# Swapping side chains on a minibinder against a bacterial BRCT domain

The binder covered a patch of loops, helices and a little strand on its target, a bacterial BRCT domain-containing protein. This surface was rich in lysine and arginine, whose charged tips can pair with acids and whose long stems can rest against nonpolar groups.

Target sequence: MLSLGFNLERTALESDLKISQGFFYGKRMVFTGKMNHGTRQEMQALARKYGAVVQSSISGNTQYLVCGEKAGQSKIAKAKKSGARVIMENEYFDMLKGPEKKALV

Starting minibinder, 82 residues: SLEELREIAKEEYFKKYDRFENLVDRMAYAKSKAEFERLAREAVAVANEMYALIEKYDLSELLDQFEYLRDEMLRVYRRRNQ

Backbone model:
Amino acid sequence: MLSLGFNLERTALESDLKISQGFFYGKRMVFTGKMNHGTRQEMQALARKYGAVVQSSISGNTQYLVCGEKAGQSKIAKAKKSGARVIMENEYFDMLKGPEKKALV
Amino acid sequence: SLEELREIAKEEYFKKYDRFENLVDRMAYAKSKAEFERLAREAVAVANEMYALIEKYDLSELLDQFEYLRDEMLRVYRRRNQ
């Protein structure tokens, strides 16, 4: 069973809430290799939940290549040639959460 | 030389790697059963070519990567057939 929830709920809630303003909102990105935090498909779905534009191949408008373990050398080289930033999975999660902020009590 | 042939085979393997990941992504979001099955057959063909390269040129260092990719495709296939 596939959920329609994020896109529909996001549309319904955006007028009242400021959500999905994370670093990757609107960013074009590709995921490659073995992910440690879930399947590559789960990682792609999470990125879409936060408003990223997930692509299946590197193109001239790709901004980020997220690499897990065992990523393909050809895709990394293509990303660098096209100007995409190559980031590792842990760096992706750090950027997804935004800058660390200290709570004021 | 033999080492040159192995390096050429690795380059070919990684081109197929990129194609394979693209096919798996397209399988996951295919809009029809016919398109899904076509992509799956093509993905299997590419996987067989990748394995043949590993076997023919003794690229055993790529075997764990290949097995992960094959298993990823199989997980996507099974999920869409439920």
């Amino acid at each position: 069973m596939l959920s329609l929830g994020f896109n529909l709920e996001r549309t319904a809630l955006e007028s009242d809430l400021k959500i999905s303003q994370g670093f990757f909102y609107g960013k074009r990105m590709v995921f490659t290799g073995k992910m440690n935090h879930g399947t590559r498909q789960e990682m792609q779905a999470l990125a879409r939940k936060y408003g990223a534009v997930v692509q299946s191949s590197i193109s001239g408008n790709t901004q980020y290549l997220v690499c897990g373990e065992k990523a393909g050398q050809s895709k990394i080289a293509k990303a660098k040639k096209s100007g995409a930033r190559v980031i590792m999975e842990n760096e992706y999660f750090d950027m997804l959460k935004g800058p660390e902020k200290k709570a004021l009590v | 030389s033999l080492e040159e042939l192995r390096e050429i085979a690795k380059e070919e393997y990684f081109k197929k790697y990129d194609r394979f990941e693209n096919l798996v992504d397209r399988m996951a979001y295919a809009k029809s059963k016919a398109e899904f099955e076509r992509l799956a057959r093509e993905a299997v063909a590419v996987a067989n070519e990748m394995y043949a390269l590993i076997e023919k040129y003794d690229l055993s260092e790529l075997l764990d990567q290949f097995e992960y990719l094959r298993d990823e495709m199989l997980r996507v296939y099974r999920r869409r057939n439920q």

Nothing was measured: all structures and effects on binding were predicted by a model.

At the start, the binder's first helix ran from Phe14, beside the target's Gly72 and Gln73, to Tyr29, beside the target's Arg48. Its third helix met the target's Lys34, Arg40, Gln41 and Lys70. Each variant was built on, and compared with, the best design so far, called the working design.

## E12D

The predicted interaction was essentially unaffected by E12D. Neither glutamate nor the shorter aspartate made steady contact with the target from this first-helix position, and the charge stayed the same. The swap was not kept.

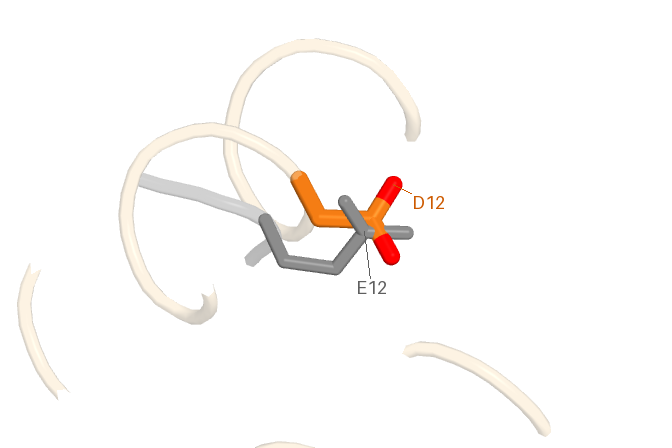
E12D, with the old side chain gray and the new one orange; target residues, blue in other close-ups, were too distant to draw. Only one of the repeated predictions is pictured each time, with dashes for its possible hydrogen bonds; the description keeps to bonds found in a majority of the models.

## V76T

For V76T, the computed change in binding was a decrease. Val76, on the binder's third helix, had rested against the target's Gln41. Threonine has a similar shape but trades a methyl for a hydroxyl, so the contact may have needed a nonpolar surface. The variant could not be placed reliably on the target, and valine stayed.

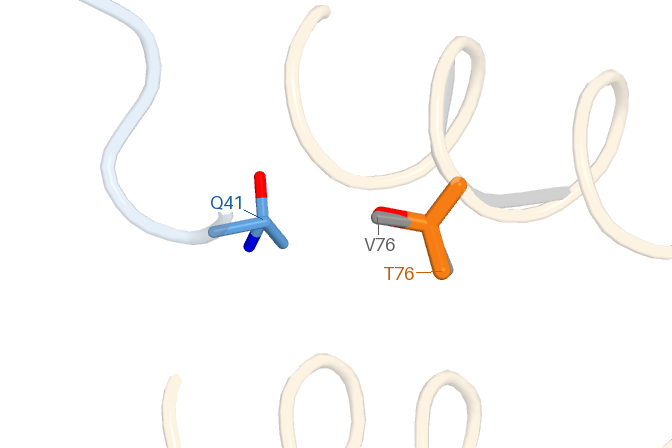
V76T laid onto the earlier design's pose, beside the target's Gln41.

## Y68E

Modeling suggested that Y68E cost the binder much of its affinity. The third helix's Tyr68 had lain against the target's Lys34. Although glutamate could in principle pair with lysine, no dependable pose emerged, hinting that the ring's broad surface mattered more than an opposite charge. The swap was dropped.

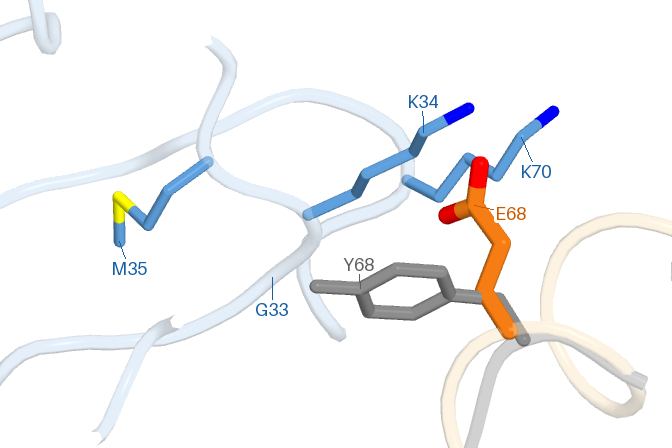
Y68E laid onto the earlier pose, with the target's Gly33, Lys34, Met35 and Lys70.

## Y29L

With Y29L, the binder was expected to bind far better. Tyrosine had both leaned on the target's Arg48 and hydrogen-bonded to it, whereas leucine kept only the packing. A compact nonpolar side chain perhaps fitted the arginine's stem better. This variant became the working design.

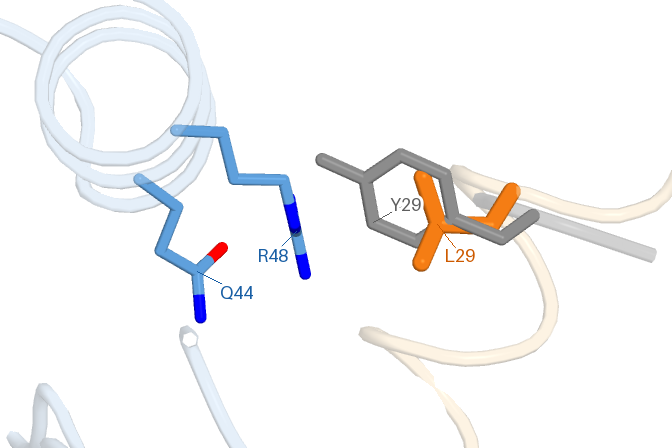
Y29L beside the target's Gln44 and Arg48.

## N22S

In the working design, N22S seemed unfavorable to predicted binding. The first helix's Asn22 had hydrogen-bonded to the target's Ser57, and the shorter serine bonded to neighboring Ser56 instead. That exchange did not readily explain the loss. The variant was set aside.

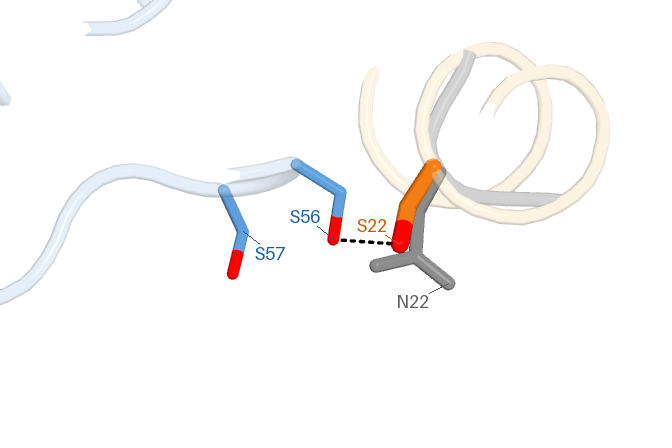
N22S with the target's Ser56 and Ser57.

## V76L

The modeled interaction suffered greatly with V76L. Leucine touched the target's Gln41 just as valine had, so the contacts offered no clear cause. Taken with the threonine result, this suggested a preference for a side chain both small and nonpolar. Valine was retained.

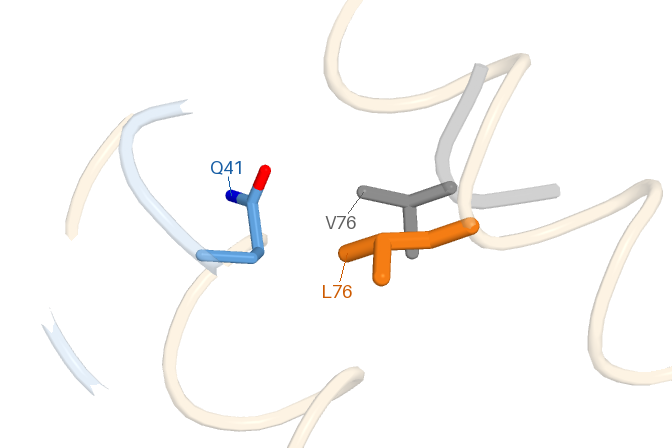
V76L next to the target's Gln41.

## Y68W

The predicted change in binding for Y68W was an increase. In the working design, tyrosine lay against the target's Lys34 and Lys70. Tryptophan kept both and also reached Gly33, its larger ring plausibly covering more of the loop. Elsewhere, the binder's Asp18 settled against the target's Ser74. The swap was carried forward.

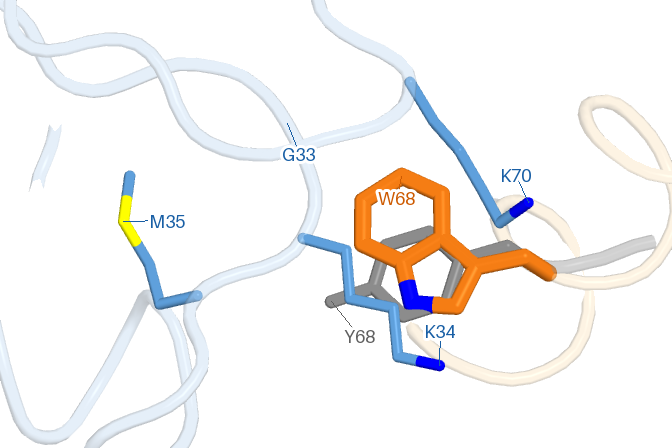
Y68W among the target's Gly33, Lys34, Met35 and Lys70.

## D18Y/V24N/Q65Y

Modeling indicated a large loss of affinity upon D18Y/V24N/Q65Y. The binder's Asp18 had hydrogen-bonded to the target's Ser74 and Lys75 backbone and formed a salt bridge with Lys78. Its Val24 had only grazed the target's Arg40 and Gln41, while its Gln65 had bonded to the Lys70 backbone.

Losing the acid was a plausible cause, but with combined swaps and no reliable pose, none could be singled out. All were discarded.

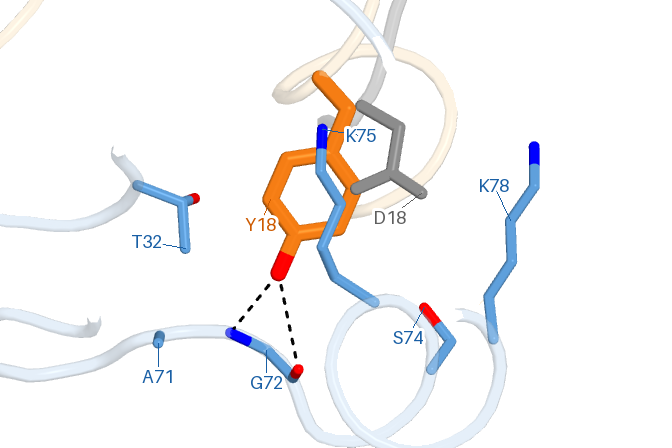
D18Y with nearby target residues, including Ser74, Lys75 and Lys78.

## E21Q/D64H

If given E21Q/D64H, the binder was predicted to bind far worse. Its Glu21 had formed salt bridges with the target's Arg40 and Lys75 and hydrogen bonds with Thr32 and the Gly33 backbone. Its Asp64, on the third helix, had paired with the target's Lys70. Each swap removed a negative charge facing a positive surface, which may explain the loss. The pose was uncertain, and neither was kept.

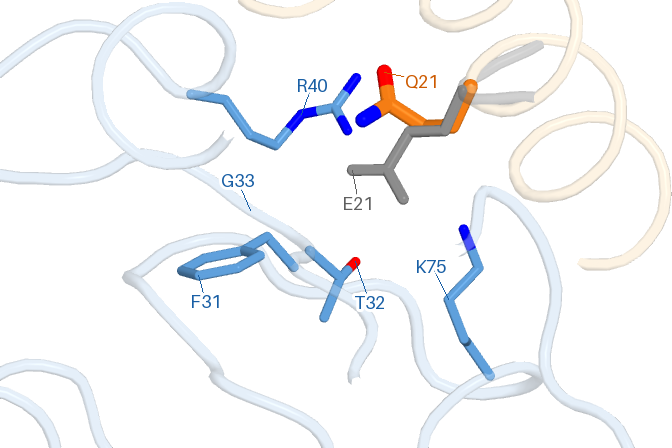
E21Q laid onto the earlier pose, near the target's Thr32, Gly33, Arg40 and Lys75.

## D18N/D64L

D18N/D64L appeared strongly unfavorable to modeled binding. The binder's Asp18 and Asp64 had paired with the target's Lys78 and Lys70, respectively, and the variant found no convincing pose. Asparagine preserves aspartate's shape but not its charge, and leucine preserves neither. Charge was again the suspect, though each swap's share was unknown. Both acids stayed.

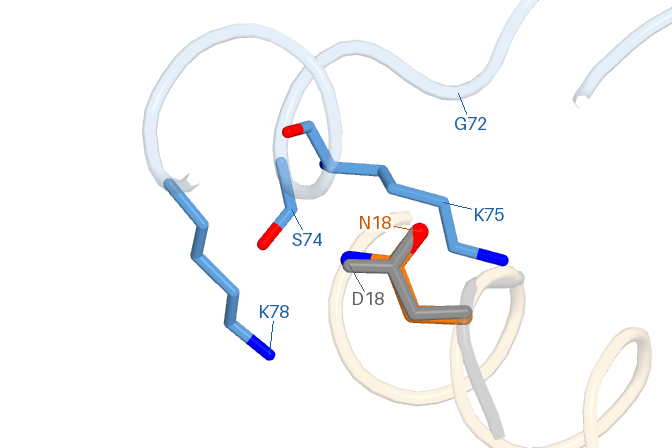
D18N laid onto the earlier pose, with the target's Gly72, Ser74, Lys75 and Lys78.

## E21D/V24R

The computed interaction suffered badly with E21D/V24R. Aspartate kept the charge of the binder's Glu21 but may have been too short to span the target's Thr32, Arg40 and Lys75. Arginine, replacing the lightly engaged Val24, may have been repelled by the target's Arg40. Without a trustworthy pose, both ideas remained guesses. The variant was rejected.

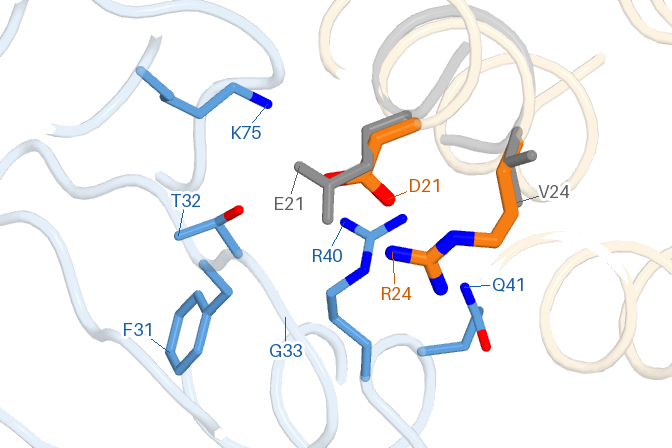
E21D/V24R laid onto the earlier pose, near the target's Thr32, Arg40, Gln41 and Lys75.

## F14I/R26L

For F14I/R26L, predicted binding increased. The working design's Phe14 had rested on the target's Gln73, and isoleucine touched Ser74 as well. The binder's Arg26 had made no lasting contact, while leucine brushed the target's Ser56 and removed a positive charge near a positive surface. Either swap could have helped.

Nearby, the binder's Asp18 traded hydrogen bonds to the target's Ser74 and Lys75 backbone for a salt bridge with Lys75. Its Asn22 gained a hydrogen bond to that lysine, and its Tyr17 lost touch with the target's Ala71. Both swaps entered the working design.

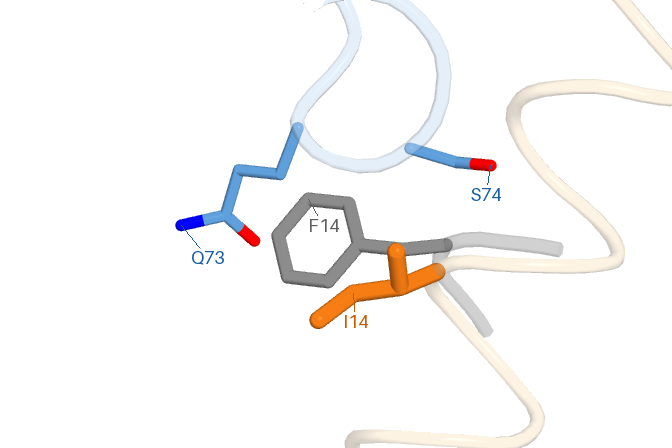
F14I beside the target's Gln73 and Ser74.

## N22S/L29Q/V76N

Modeling suggested that affinity fell sharply upon N22S/L29Q/V76N. On the binder, Gln29 gave up leucine's packing against the target's Arg48 for a hydrogen bond to Ser56, and Asn76 scarcely reached the target's Gln41. Ser22 kept asparagine's bond to the target's Lys75 and added bonds to Ser57 and the Ser56 backbone. The binder's Asp18 also regained contacts with the target's Ser74 and Lys75.

The added hydrogen bonds apparently could not make up for lost nonpolar packing. The working design was unchanged.

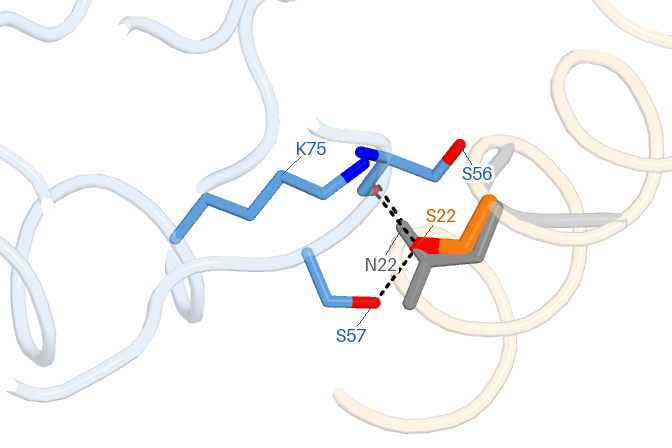
N22S with the target's Ser56, Ser57 and Lys75.

## Y17F/N22S/A47S

With Y17F/N22S/A47S, the binder was expected to bind better. Its Phe17 stayed against the target's Gly72 but lost tyrosine's hydrogen bond to the Lys70 backbone. Ser22 kept the bond to the target's Lys75 and exchanged packing on Ser57 for a bond to the Ser56 backbone. Position 47, on the second helix, had no steady contact before or after.

Elsewhere, the binder's Asp18 bonded to the target's Ser74, and the backbones of its Asp18 and Glu21 bonded to the target's Lys75 and Arg40, respectively. Its Gln65 stopped leaning on the target's Lys70. All three swaps were carried forward, but none could claim the credit, especially as N22S alone had been unfavorable in an earlier design.

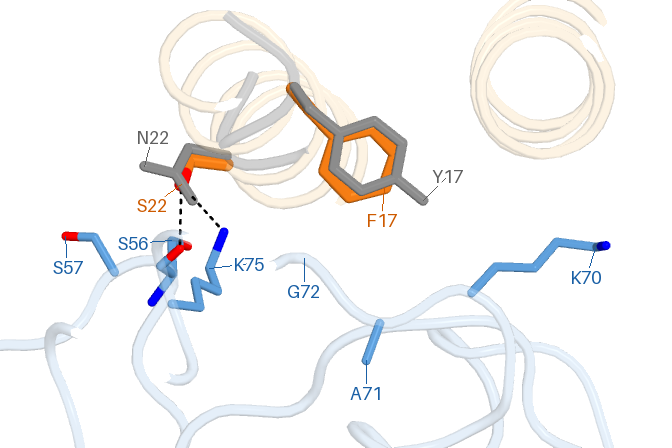
N22S and Y17F with target residues including Ser56, Lys70, Gly72 and Lys75.

## D25R

D25R seemed highly unfavorable to predicted binding. The first helix's Asp25 had formed a salt bridge with the target's Arg40, hydrogen-bonded to Gln44 and touched Ser56. A bulky positive side chain probably turned attraction into repulsion, although the variant's placement was unreliable. Aspartate stayed.

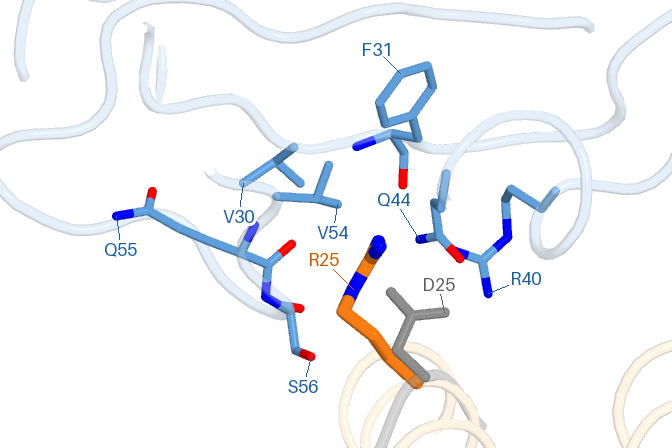
D25R laid onto the earlier pose, near the target's Arg40, Gln44 and Ser56.

## D18N/Q65L/R75H

The predicted interaction suffered heavily with D18N/Q65L/R75H. Asparagine lacked the charge with which the binder's Asp18 had held the target's Lys75 and Lys78, and leucine could not reproduce Gln65's hydrogen bond to the target's Lys70 backbone. The third helix's Arg75 had touched the target's Thr39 and bonded to Gln41, perhaps beyond histidine's reach. No firm pose emerged, the effects could not be separated, and the swaps were dropped.

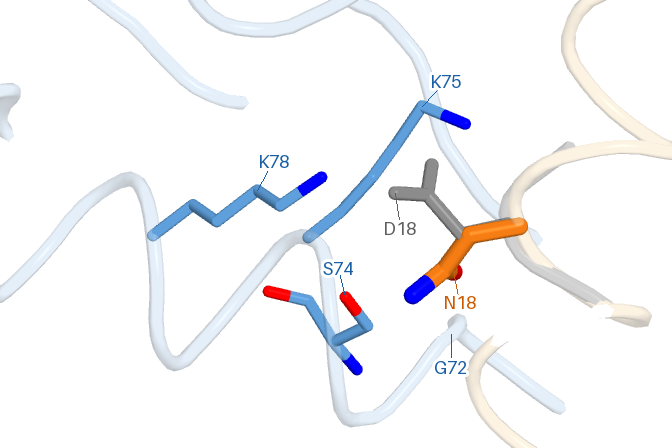
D18N laid onto the earlier pose, beside the target's Gly72, Ser74, Lys75 and Lys78.

## The final design

The best design overall carried F14I/Y17F/N22S/R26L/Y29L/A47S/Y68W. It was predicted to bind far better than the start, and its interface was modeled with confidence.

Final sequence: SLEELREIAKEEYIKKFDRFESLVDLMALAKSKAEFERLAREAVAVSNEMYALIEKYDLSELLDQFEWLRDEMLRVYRRRNQ

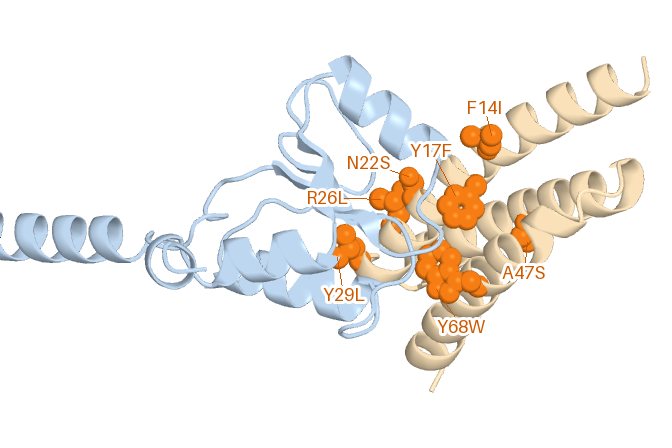
The final complex, with the target pale blue, the binder pale orange and side chains that differ from the start as orange spheres.

## What this target wanted from a binder

The predictions favored acids along the binder's first helix: Asp18 facing the target's Lys75 and Lys78, Glu21 between Arg40 and Lys75, and Asp25 at Arg40 and Gln44. Only Asp25 was tested alone, so the case for the others rested on contacts and combined swaps.

Around these acids, the predictions favored well-fitted nonpolar groups: leucine at binder position 29 against the target's Arg48, tryptophan at 68 over Gly33, Lys34 and Lys70, and a compact valine at 76 against Gln41. The binder's Ile14, Phe17, Ser22 and Leu26 were supported only in combination.

The swaps to avoid, by the same predictions, were those that neutralized, shortened or reversed the interface acids, enlarged position 76, or put polar side chains in place of Leu29, Val76 or the ring at 68. Extra hydrogen bonds alone were no promise of better predicted binding.